A tryptophan sits in a loop of Immunity protein 35, with an arginine on one side and an aspartate on the other. That loop and its neighboring helices form the site for our antibody Fv. Every structure and outcome here is computed, and nothing has been measured in an assay.

Here is the target: MVTIQEARSLLEQYFVSHPPAISGELYIAPEWYEDASDFLPVWGAREFLVDGREAFARWDNRVIFIDKQTGEVHEGMRNLHVKKVNAMSQVAAPVN

And here is the starting antibody: VH: EVQLVESGGGLVQPGGSLRLSCAASGFDILDFAMHWVRQAPGKGLEWVAYIRTDILVTYYADSVKGRFTISADTSKNTAYLQMNSLRAEDTAVYYCARGYKDMSEYSGELYEVQYWGQGTLVTVSS VL: DIQMTQSPSSLSASVGDRVTITCRASQSIGKFLAWYQQKPGKAPKLLIYSATSLQSGVPSRFSGSRSGTDFTLTISSLQPEDFATYYCQQHDRVPYTFGQGTKVEIK

Predicted structure:
């Protein structure tokens, strides 16, 4: 089982290899979502996620899941996972 | 036709709880920011809470942090405001509103109309 | 937090008057300012977004302007239906604060 702290590290490595095309400074929030199978990180521009500056918000139809068993980071289309995302519970991924 | 209909207001004692609903029609709340804004009797507007259900982001005014929770059920096209530990100063008409959307087919300007519901009254009194 | 200082708190005017309401942000908010009109017992109505852009269906006598952190709503020729309370709100960053309001009354 992958811990949420390990999942955060895997996501950081993933973004090094797959730099996202966003406006602003890349930021991974301390609070995420989860279900039985996956973590759902909250990520985007720091300017939006910390300060609420909507001009920096993502509208890119992307979602990232991190598999709790394997640690696999995989992307999907947001609009194809609405039911799954609606059922997820909030979880903290503290920044060390 | 875009509509927002608030419900769930009423009279409650200090320390009590209420859950407000904002039923949306004519658009999909997954595609917009949703807000709660309140107005105490005879007073001005105060922004309360914000949600983007697509990227799972919420914000709160300092006056309500830790006591209020904004949420949404996109399958019901409805936003919610859970209000706990209510105080007399929370007495207000509560409006839900559809926020700005930065999706323009031409350069640089926001076009989205901000729609408001009719409001629901919350009274916190002994 | 960004404070929005709105002035005056109230004014009296006659039909046909030019009315000016100002809003000052405590720090830079770019163009991310909206103006609302509210009549008693009704929800607010958006008039101006992005500081200067007229919302669809709003009469052209309403206009917005910006100079740095100072924002102005102008009604060029006040009409009977314009007696209301007006609010500014910044949308640049959380908390999305409102000004305290300006009540426009019949003289």
């Amino acid at each position: 089982m992958v811990t949420i702290q390990e999942a955060r590290s895997l996501l950081e490595q993933y973004f090094v290899s797959h730099p996202p095309a966003i406006s602003g400074e890349l930021y991974i929030a301390p609070e995420w979502y989860e279900d039985a199978s996956d973590f759902l990180p909250v990520w985007g521009a720091r300017e939006f996620l910390v300060d609420g500056r909507e001009a920096f918000a993502r509208w890119d139809n992307r979602v990232i899941f991190i598999d709790k068993q394997t640690g696999e980071v995989h992307e999907g289309m947001r609009n194809l996972h609405v039911k799954k995302v609606n059922a997820m519970s909030q979880v903290a991924a503290p920044v060390n | 036709e875009v509509q927002l209909v608030e419900s769930g207001g009423g009279l409650v004692q200090p320390g009590g709880s209420l859950r407000l609903s904002c039923a949306a029609s004519g658009f999909d709340i997954l595609d917009f920011a949703m807000h709660w804004v309140r107005q105490a009797p005879g007073k001005g507007l105060e922004w309360v809470a914000y949600i983007r259900t697509d990227i799972l982001v919420t914000y709160y005014a300092d006056s309500v942090k830790g006591r209020f929770t904004i949420s949404a059920d996109t399958s019901k096209n409805t936003a919610y405001l859970q209000m706990n530990s209510l105080r007399a100063e929370d007495t207000a008409v509560y409006y839900c509103a559809r926020g700005y959307k930065d999706m323009s087919e031409y350069s640089g300007e926001l076009y989205e109309v901000q729609y408001w519901g009719q409001g629901t009254l919350v009274t916190v009194s002994s | 937090d960004i404070q929005m200082t709105q002035s005056p708190s109230s004014l009296s005017a006659s039909v046909g008057d030019r009315v000016t309401i100002t809003c000052r942000a405590s720090q830079s908010i770019g163009k991310f300012l909206a103006w609302y009109q509210q009549k008693p017992g009704k929800a607010p109505k958006l008039l101006i977004y992005s500081a200067t852009s007229l919302q669809s269906g709003v009469p052209s006598r309403f206009s917005g302007s910006r100079s740095g952190t100072d924002f102005t709503l102008t009604i060029s020729s006040l009409q009977p239906e314009d007696f209301a309370t007006y609010y500014c709100q910044q949308h640049d960053r959380v908390p999305y604060t409102f000004g305290q309001g300006t009540k426009v009354e019949i003289k």

Numbering is sequential along each chain. H: and L: mark the antibody's heavy and light chains, and unprefixed residues belong to the target. Each round is compared with the best so far, our working design.

We begin in CDR-H2 with H:aspartate 54 to leucine. The aspartate rests against Arg78. Incorporating leucine is predicted to reduce affinity sharply. No reliable pose emerges, but a hydrocarbon plausibly suits this arginine's surroundings less than a carboxylate does.

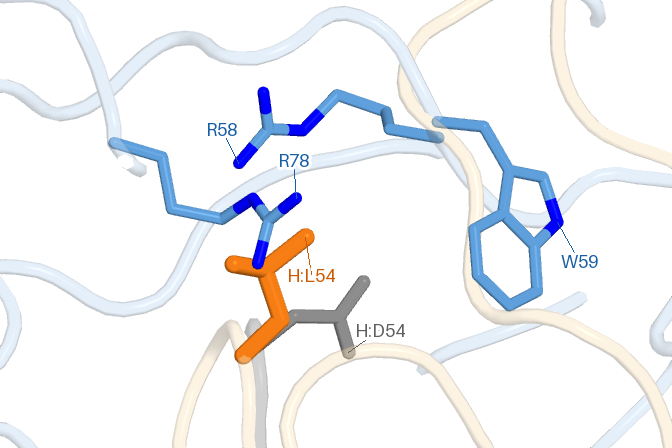
H:aspartate 54 to leucine, overlaid on the earlier pose near Trp59 and Arg78, with the old side chain gray, the new one orange and the target blue. The close-ups each come from a single predicted structure, whose polar contacts are dashed; the text counts only contacts that most of the models share.

Next, in CDR-L3, comes L:tyrosine 96 to leucine. The tyrosine hydrogen-bonds to the Gly52 backbone. For this variant, predicted binding strength shrinks. The pose is uncertain, though leucine lacks both the hydroxyl and the ring, and either might matter.

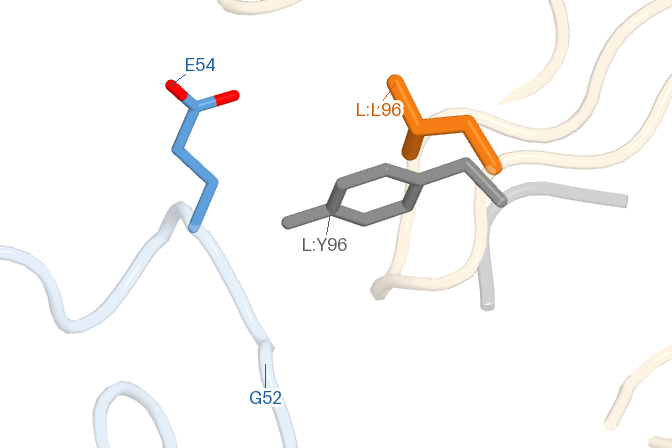
L:tyrosine 96 to leucine, beside Gly52 and Glu54.

In CDR-H3 we try H:tyrosine 100 to arginine, where the ring only grazes Glu54. Scoring suggests essentially unchanged binding. Arginine lies against Glu54 and hydrogen-bonds to its backbone, but H:Leu56 loses Leu40, perhaps offsetting the gain.

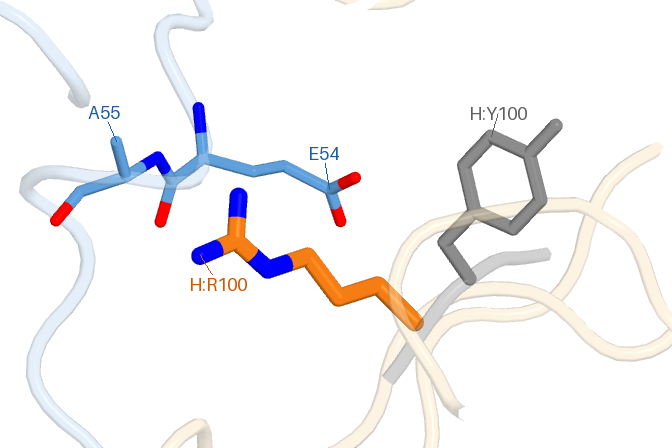
H:tyrosine 100 to arginine, beside Glu54 and Ala55.

Now we combine H:tyrosine 100 to arginine, L:valine 94 to phenylalanine and L:tyrosine 96 to tryptophan. The tyrosines meet Glu54 and Gly52 as before, while the valine touches Asp51 and Gly52 and makes a backbone hydrogen bond with Asp51. Incorporating all three is predicted to leave affinity about the same. The arginine reaches Glu54 and Trp59, L:Phe94 bonds backbone to backbone with Gly52, and L:Trp96 merely brushes Glu54. Gains and losses may cancel.

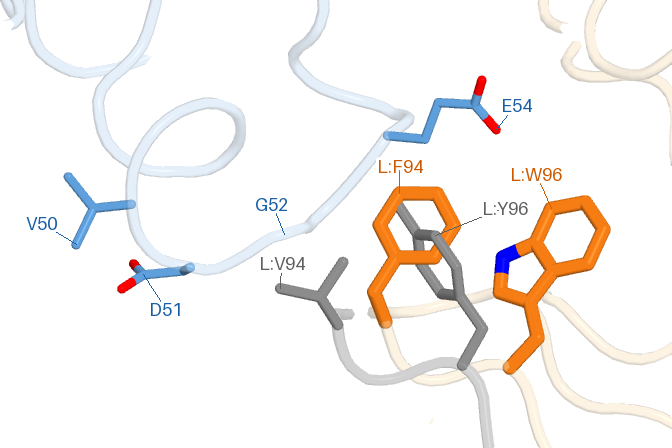
L:valine 94 to phenylalanine and L:tyrosine 96 to tryptophan, beside Asp51, Gly52 and Glu54.

Then come H:aspartate 54 to serine, L:aspartate 92 to serine and L:tyrosine 96 to arginine. The originals provide the Arg78 contact, a salt bridge with Arg53 and the Gly52 bond, respectively. For this variant, predicted binding strength falls steeply. There is no dependable pose, and we cannot single out a cause.

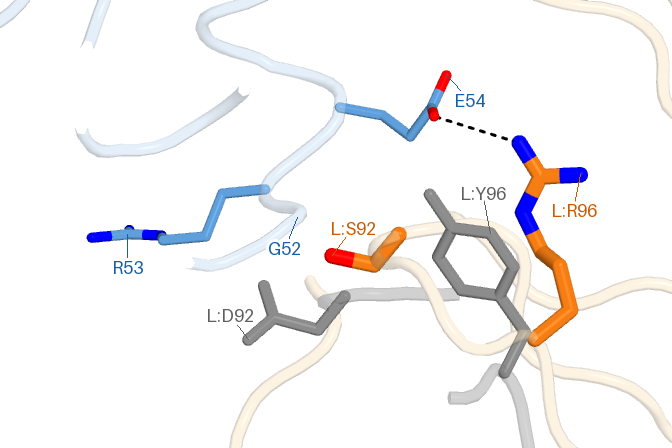
L:aspartate 92 to serine and L:tyrosine 96 to arginine, beside Gly52, Arg53 and Glu54.

The next round joins H:isoleucine 55 to leucine, H:lysine 101 to glycine and L:aspartate 92 to tyrosine. The isoleucine leans on Phe48, the lysine skims Trp59, and the aspartate pairs with Arg53. Scoring suggests much better binding, so this becomes the working design. H:Leu55 touches Arg58 as well as Phe48, H:Gly101 remains marginal, and L:Tyr92 lies against Arg53. Meanwhile L:Arg93 trades its unfavorable closeness to Arg53 for a salt bridge with Asp51. Broader packing and less repulsion may both help, but the credit belongs to the set.

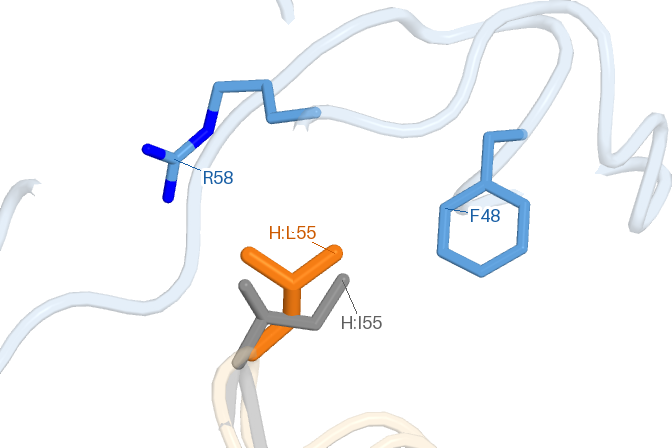
H:isoleucine 55 to leucine, beside Phe48 and Arg58.

From there we try H:arginine 52 to tyrosine in CDR-H2. The arginine contacts Trp59 and hydrogen-bonds to the Arg58 backbone. Incorporating tyrosine is predicted to reduce affinity. The ring meets Phe48, Glu54 and Trp59 and bonds to Glu54, but the Arg58 bond disappears, and H:Tyr50 loses Phe48 and Glu54. The newcomer seems to displace its neighbor.

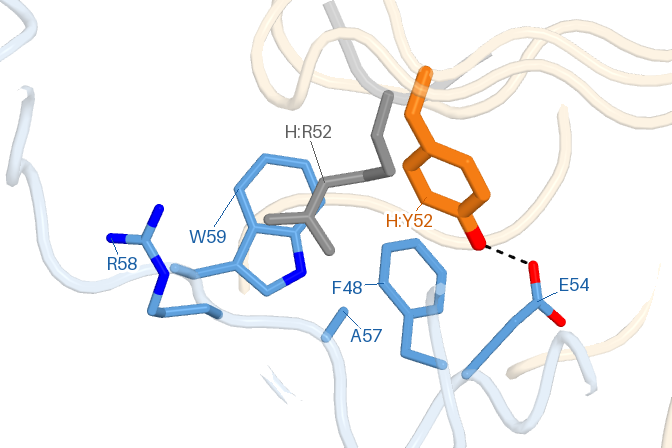
H:arginine 52 to tyrosine, among Phe48, Glu54, Arg58 and Trp59.

What about H:tyrosine 111 to alanine? This CDR-H3 ring rests on Glu54 and Ala55. For this variant, predicted binding strength roughly persists. Alanine makes no lasting contact, so the ring was probably contributing little. We keep the working design.

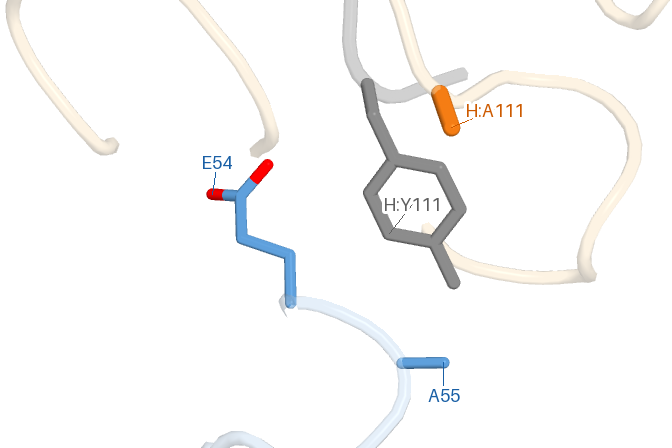
H:tyrosine 111 to alanine, beside Glu54 and Ala55.

Now take H:aspartate 54 to serine, H:leucine 56 to tyrosine and H:tyrosine 100 to asparagine. At this stage the aspartate's backbone bonds to Arg78, the leucine nestles against Tyr33, Leu40 and Val85, and the tyrosine touches Trp59. Scoring suggests far poorer binding. H:Tyr56 keeps those partners and adds a bond to the Val85 backbone, and H:Asn100 bonds to Glu54. However, both H:Ser54 and H:Thr53 lack their former backbone bonds to Arg78. That loss may matter, though the mutations are not separated.

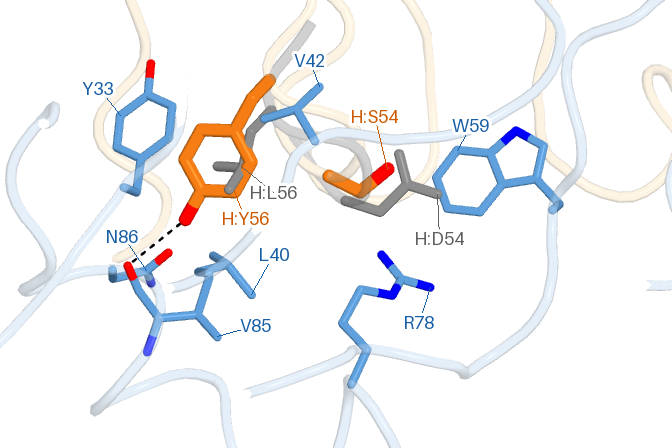
H:leucine 56 to tyrosine and H:aspartate 54 to serine, with Tyr33, Leu40, Arg78 and Val85.

We turn to H:arginine 52 to leucine, again replacing the partner of Arg58 and Trp59. Incorporating leucine is predicted to reduce affinity greatly. The complex cannot be placed with confidence, but this side chain cannot hydrogen-bond to Arg58, which is a likely cost.

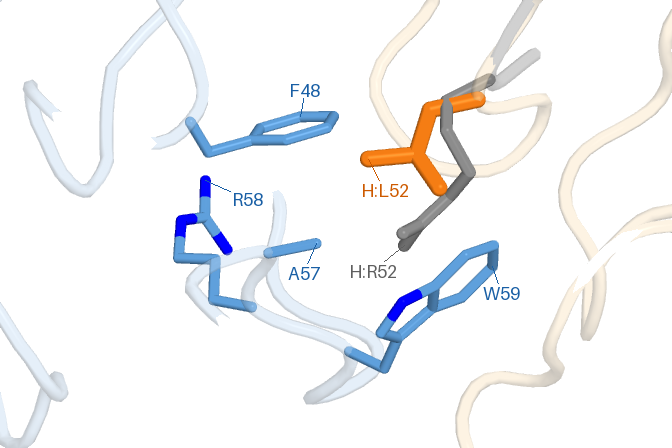
H:arginine 52 to leucine, near Phe48, Arg58 and Trp59.

Next is H:aspartate 54 to tyrosine, where the backbone bonds to Arg78. For this variant, predicted binding strength drops markedly. Tyrosine keeps that bond and adds hydrogen bonds to Asn61, yet H:Arg52 loses Arg58 and Trp59. The ring's own contacts seem to come at the expense of the surrounding loop.

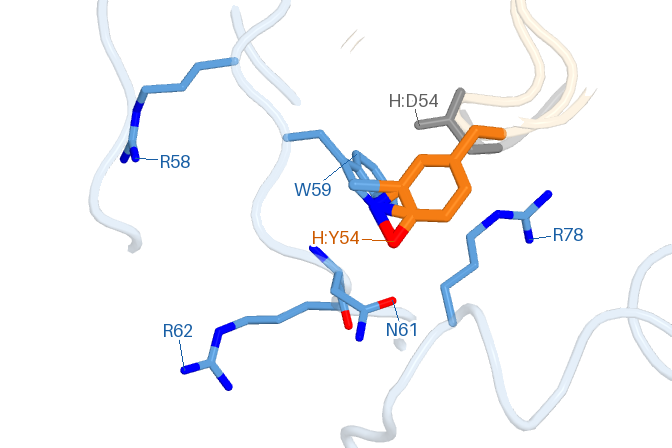
H:aspartate 54 to tyrosine, near Trp59, Asn61 and Arg78.

Then we try H:arginine 52 to asparagine, at the same Arg58 and Trp59 contact. Scoring suggests better binding, and we carry it forward. Asparagine preserves the Arg58 backbone bond and touches Phe48 and Trp59. H:Ala33 now reaches Trp59, and H:Leu30 meets Arg78 and Asn79. A compact, neutral side chain that keeps the bond may let the heavy chain settle closer.

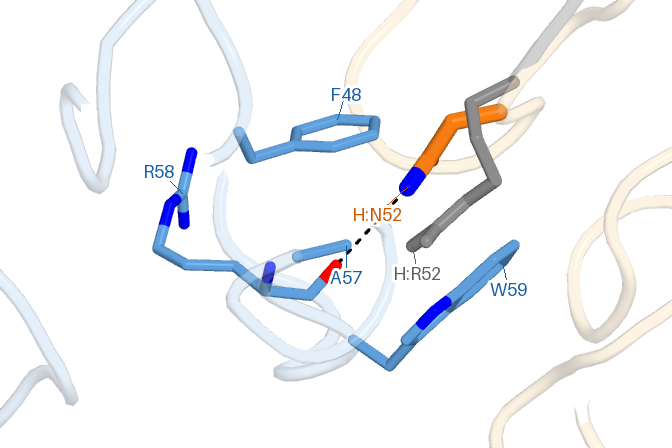
H:arginine 52 to asparagine, among Phe48, Arg58 and Trp59.

Now L:valine 94 to phenylalanine appears alone. The valine currently sits on Gly52, bonded backbone to backbone. Incorporating phenylalanine is predicted to boost affinity, and it joins the working design. It keeps those contacts and extends to Glu54, while L:Tyr92, L:Arg93 and L:Tyr96 gain hydrogen bonds to Arg53, Asp51 and Glu54. The ring may seat CDR-L3 better. Its earlier, neutral showing came in a different background, with L:Tyr96 replaced.

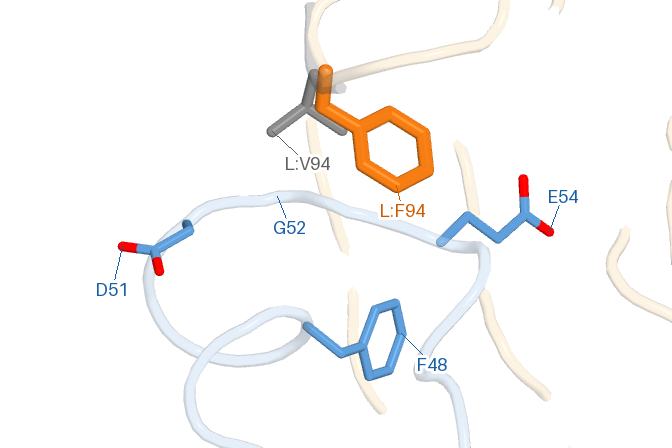
L:valine 94 to phenylalanine, beside Asp51, Gly52 and Glu54.

Consider H:aspartate 54 to tryptophan. The aspartate now touches Trp59 and bonds to the backbones of Asp60 and Asn61, despite Asp60's like charge, while its own backbone holds Arg78. For this variant, predicted binding strength shrinks. Tryptophan retains the Asp60 and Arg78 bonds but loses Asn61, and the recent contacts of H:Leu30 and H:Ala33 vanish. Across the substitutions here, both small size and the carboxylate appear to matter.

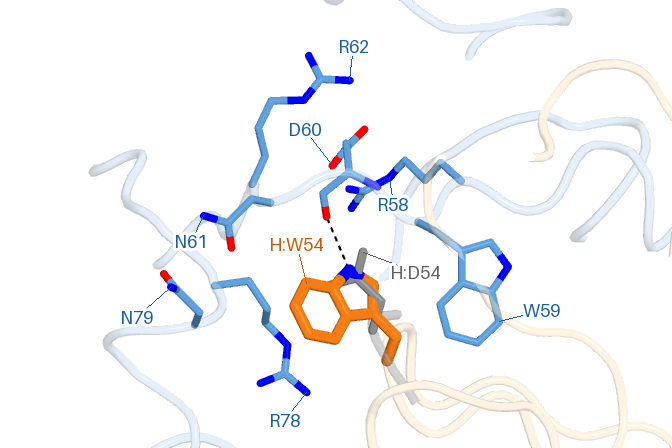
H:aspartate 54 to tryptophan, among Trp59, Asp60, Asn61 and Arg78.

In CDR-H1 we try H:aspartate 31 to isoleucine. The aspartate initially paired with Arg78 but now only grazes Trp59. Scoring suggests little change in binding, and we leave it aside. Isoleucine is equally remote, so the position is probably peripheral in this pose.

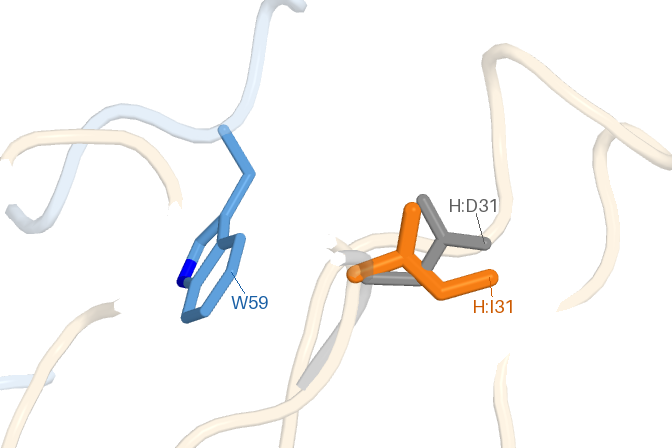
H:aspartate 31 to isoleucine, near Trp59.

We also combine H:asparagine 52 to threonine, H:leucine 55 to methionine and, in CDR-L1, L:phenylalanine 32 to leucine. The asparagine holds Arg58 and Trp59, the leucine touches Phe48 and Arg58, and the phenylalanine covers Ala55. Incorporating these is predicted to reduce affinity. H:Thr52 scarcely reaches Trp59, H:Met55 has no stable partner, and L:Leu32 just brushes Arg53. Backbone bonds to Arg78 and Tyr33 also go, suggesting a general loosening that we cannot assign to one mutation.

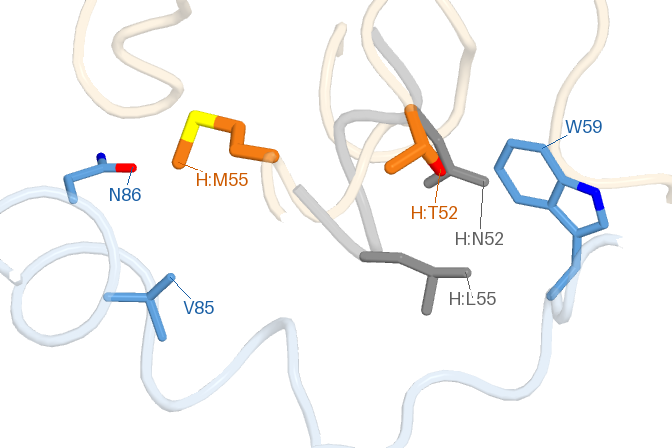
H:leucine 55 to methionine and H:asparagine 52 to threonine, with the old binder overlaid on the new pose near Trp59, Val85 and Asn86.

The best design overall therefore carries H:Asn52, H:Leu55, H:Gly101, L:Tyr92 and L:Phe94. Its interface is confidently modelled, and it is predicted to bind far better than the start.

Here is its sequence: VH: EVQLVESGGGLVQPGGSLRLSCAASGFDILDFAMHWVRQAPGKGLEWVAYINTDLLVTYYADSVKGRFTISADTSKNTAYLQMNSLRAEDTAVYYCARGYGDMSEYSGELYEVQYWGQGTLVTVSS VL: DIQMTQSPSSLSASVGDRVTITCRASQSIGKFLAWYQQKPGKAPKLLIYSATSLQSGVPSRFSGSRSGTDFTLTISSLQPEDFATYYCQQHYRFPYTFGQGTKVEIK

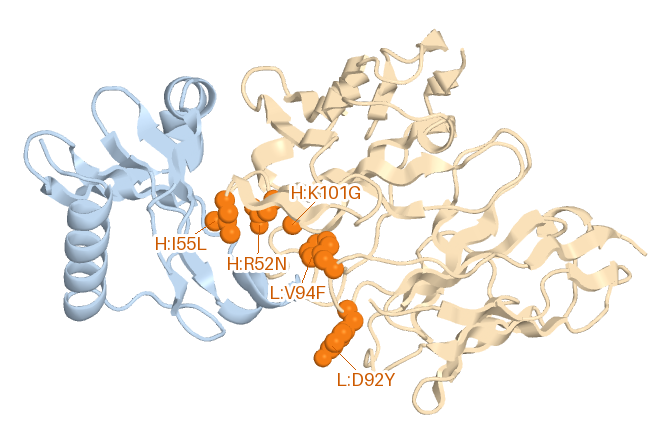
The final complex, with the target pale blue, the binder pale orange and the side chains that differ from the start as orange spheres.

So what does this target want? The predictions favor an interface carried by CDR-H2 and CDR-L3. Around Arg58, Trp59 and Arg78, they favor a compact hydrogen-bonding side chain at H:52, best as asparagine, and aspartate at H:54. Phe48 is covered by H:Tyr50, H:Leu55, H:Val57 and H:Tyr59. From Asp51 to Glu54, they favor aromatic rings at L:94 and L:96, along with L:Tyr92, although that tyrosine, like H:Leu55 and H:Gly101, was only tested in combination. H:31, H:100 and H:111 appear more forgiving. The predictions argue against leucine at H:52, H:54 or L:96, and against large rings at H:52 or H:54, where new contacts come at the cost of those their neighbors already make.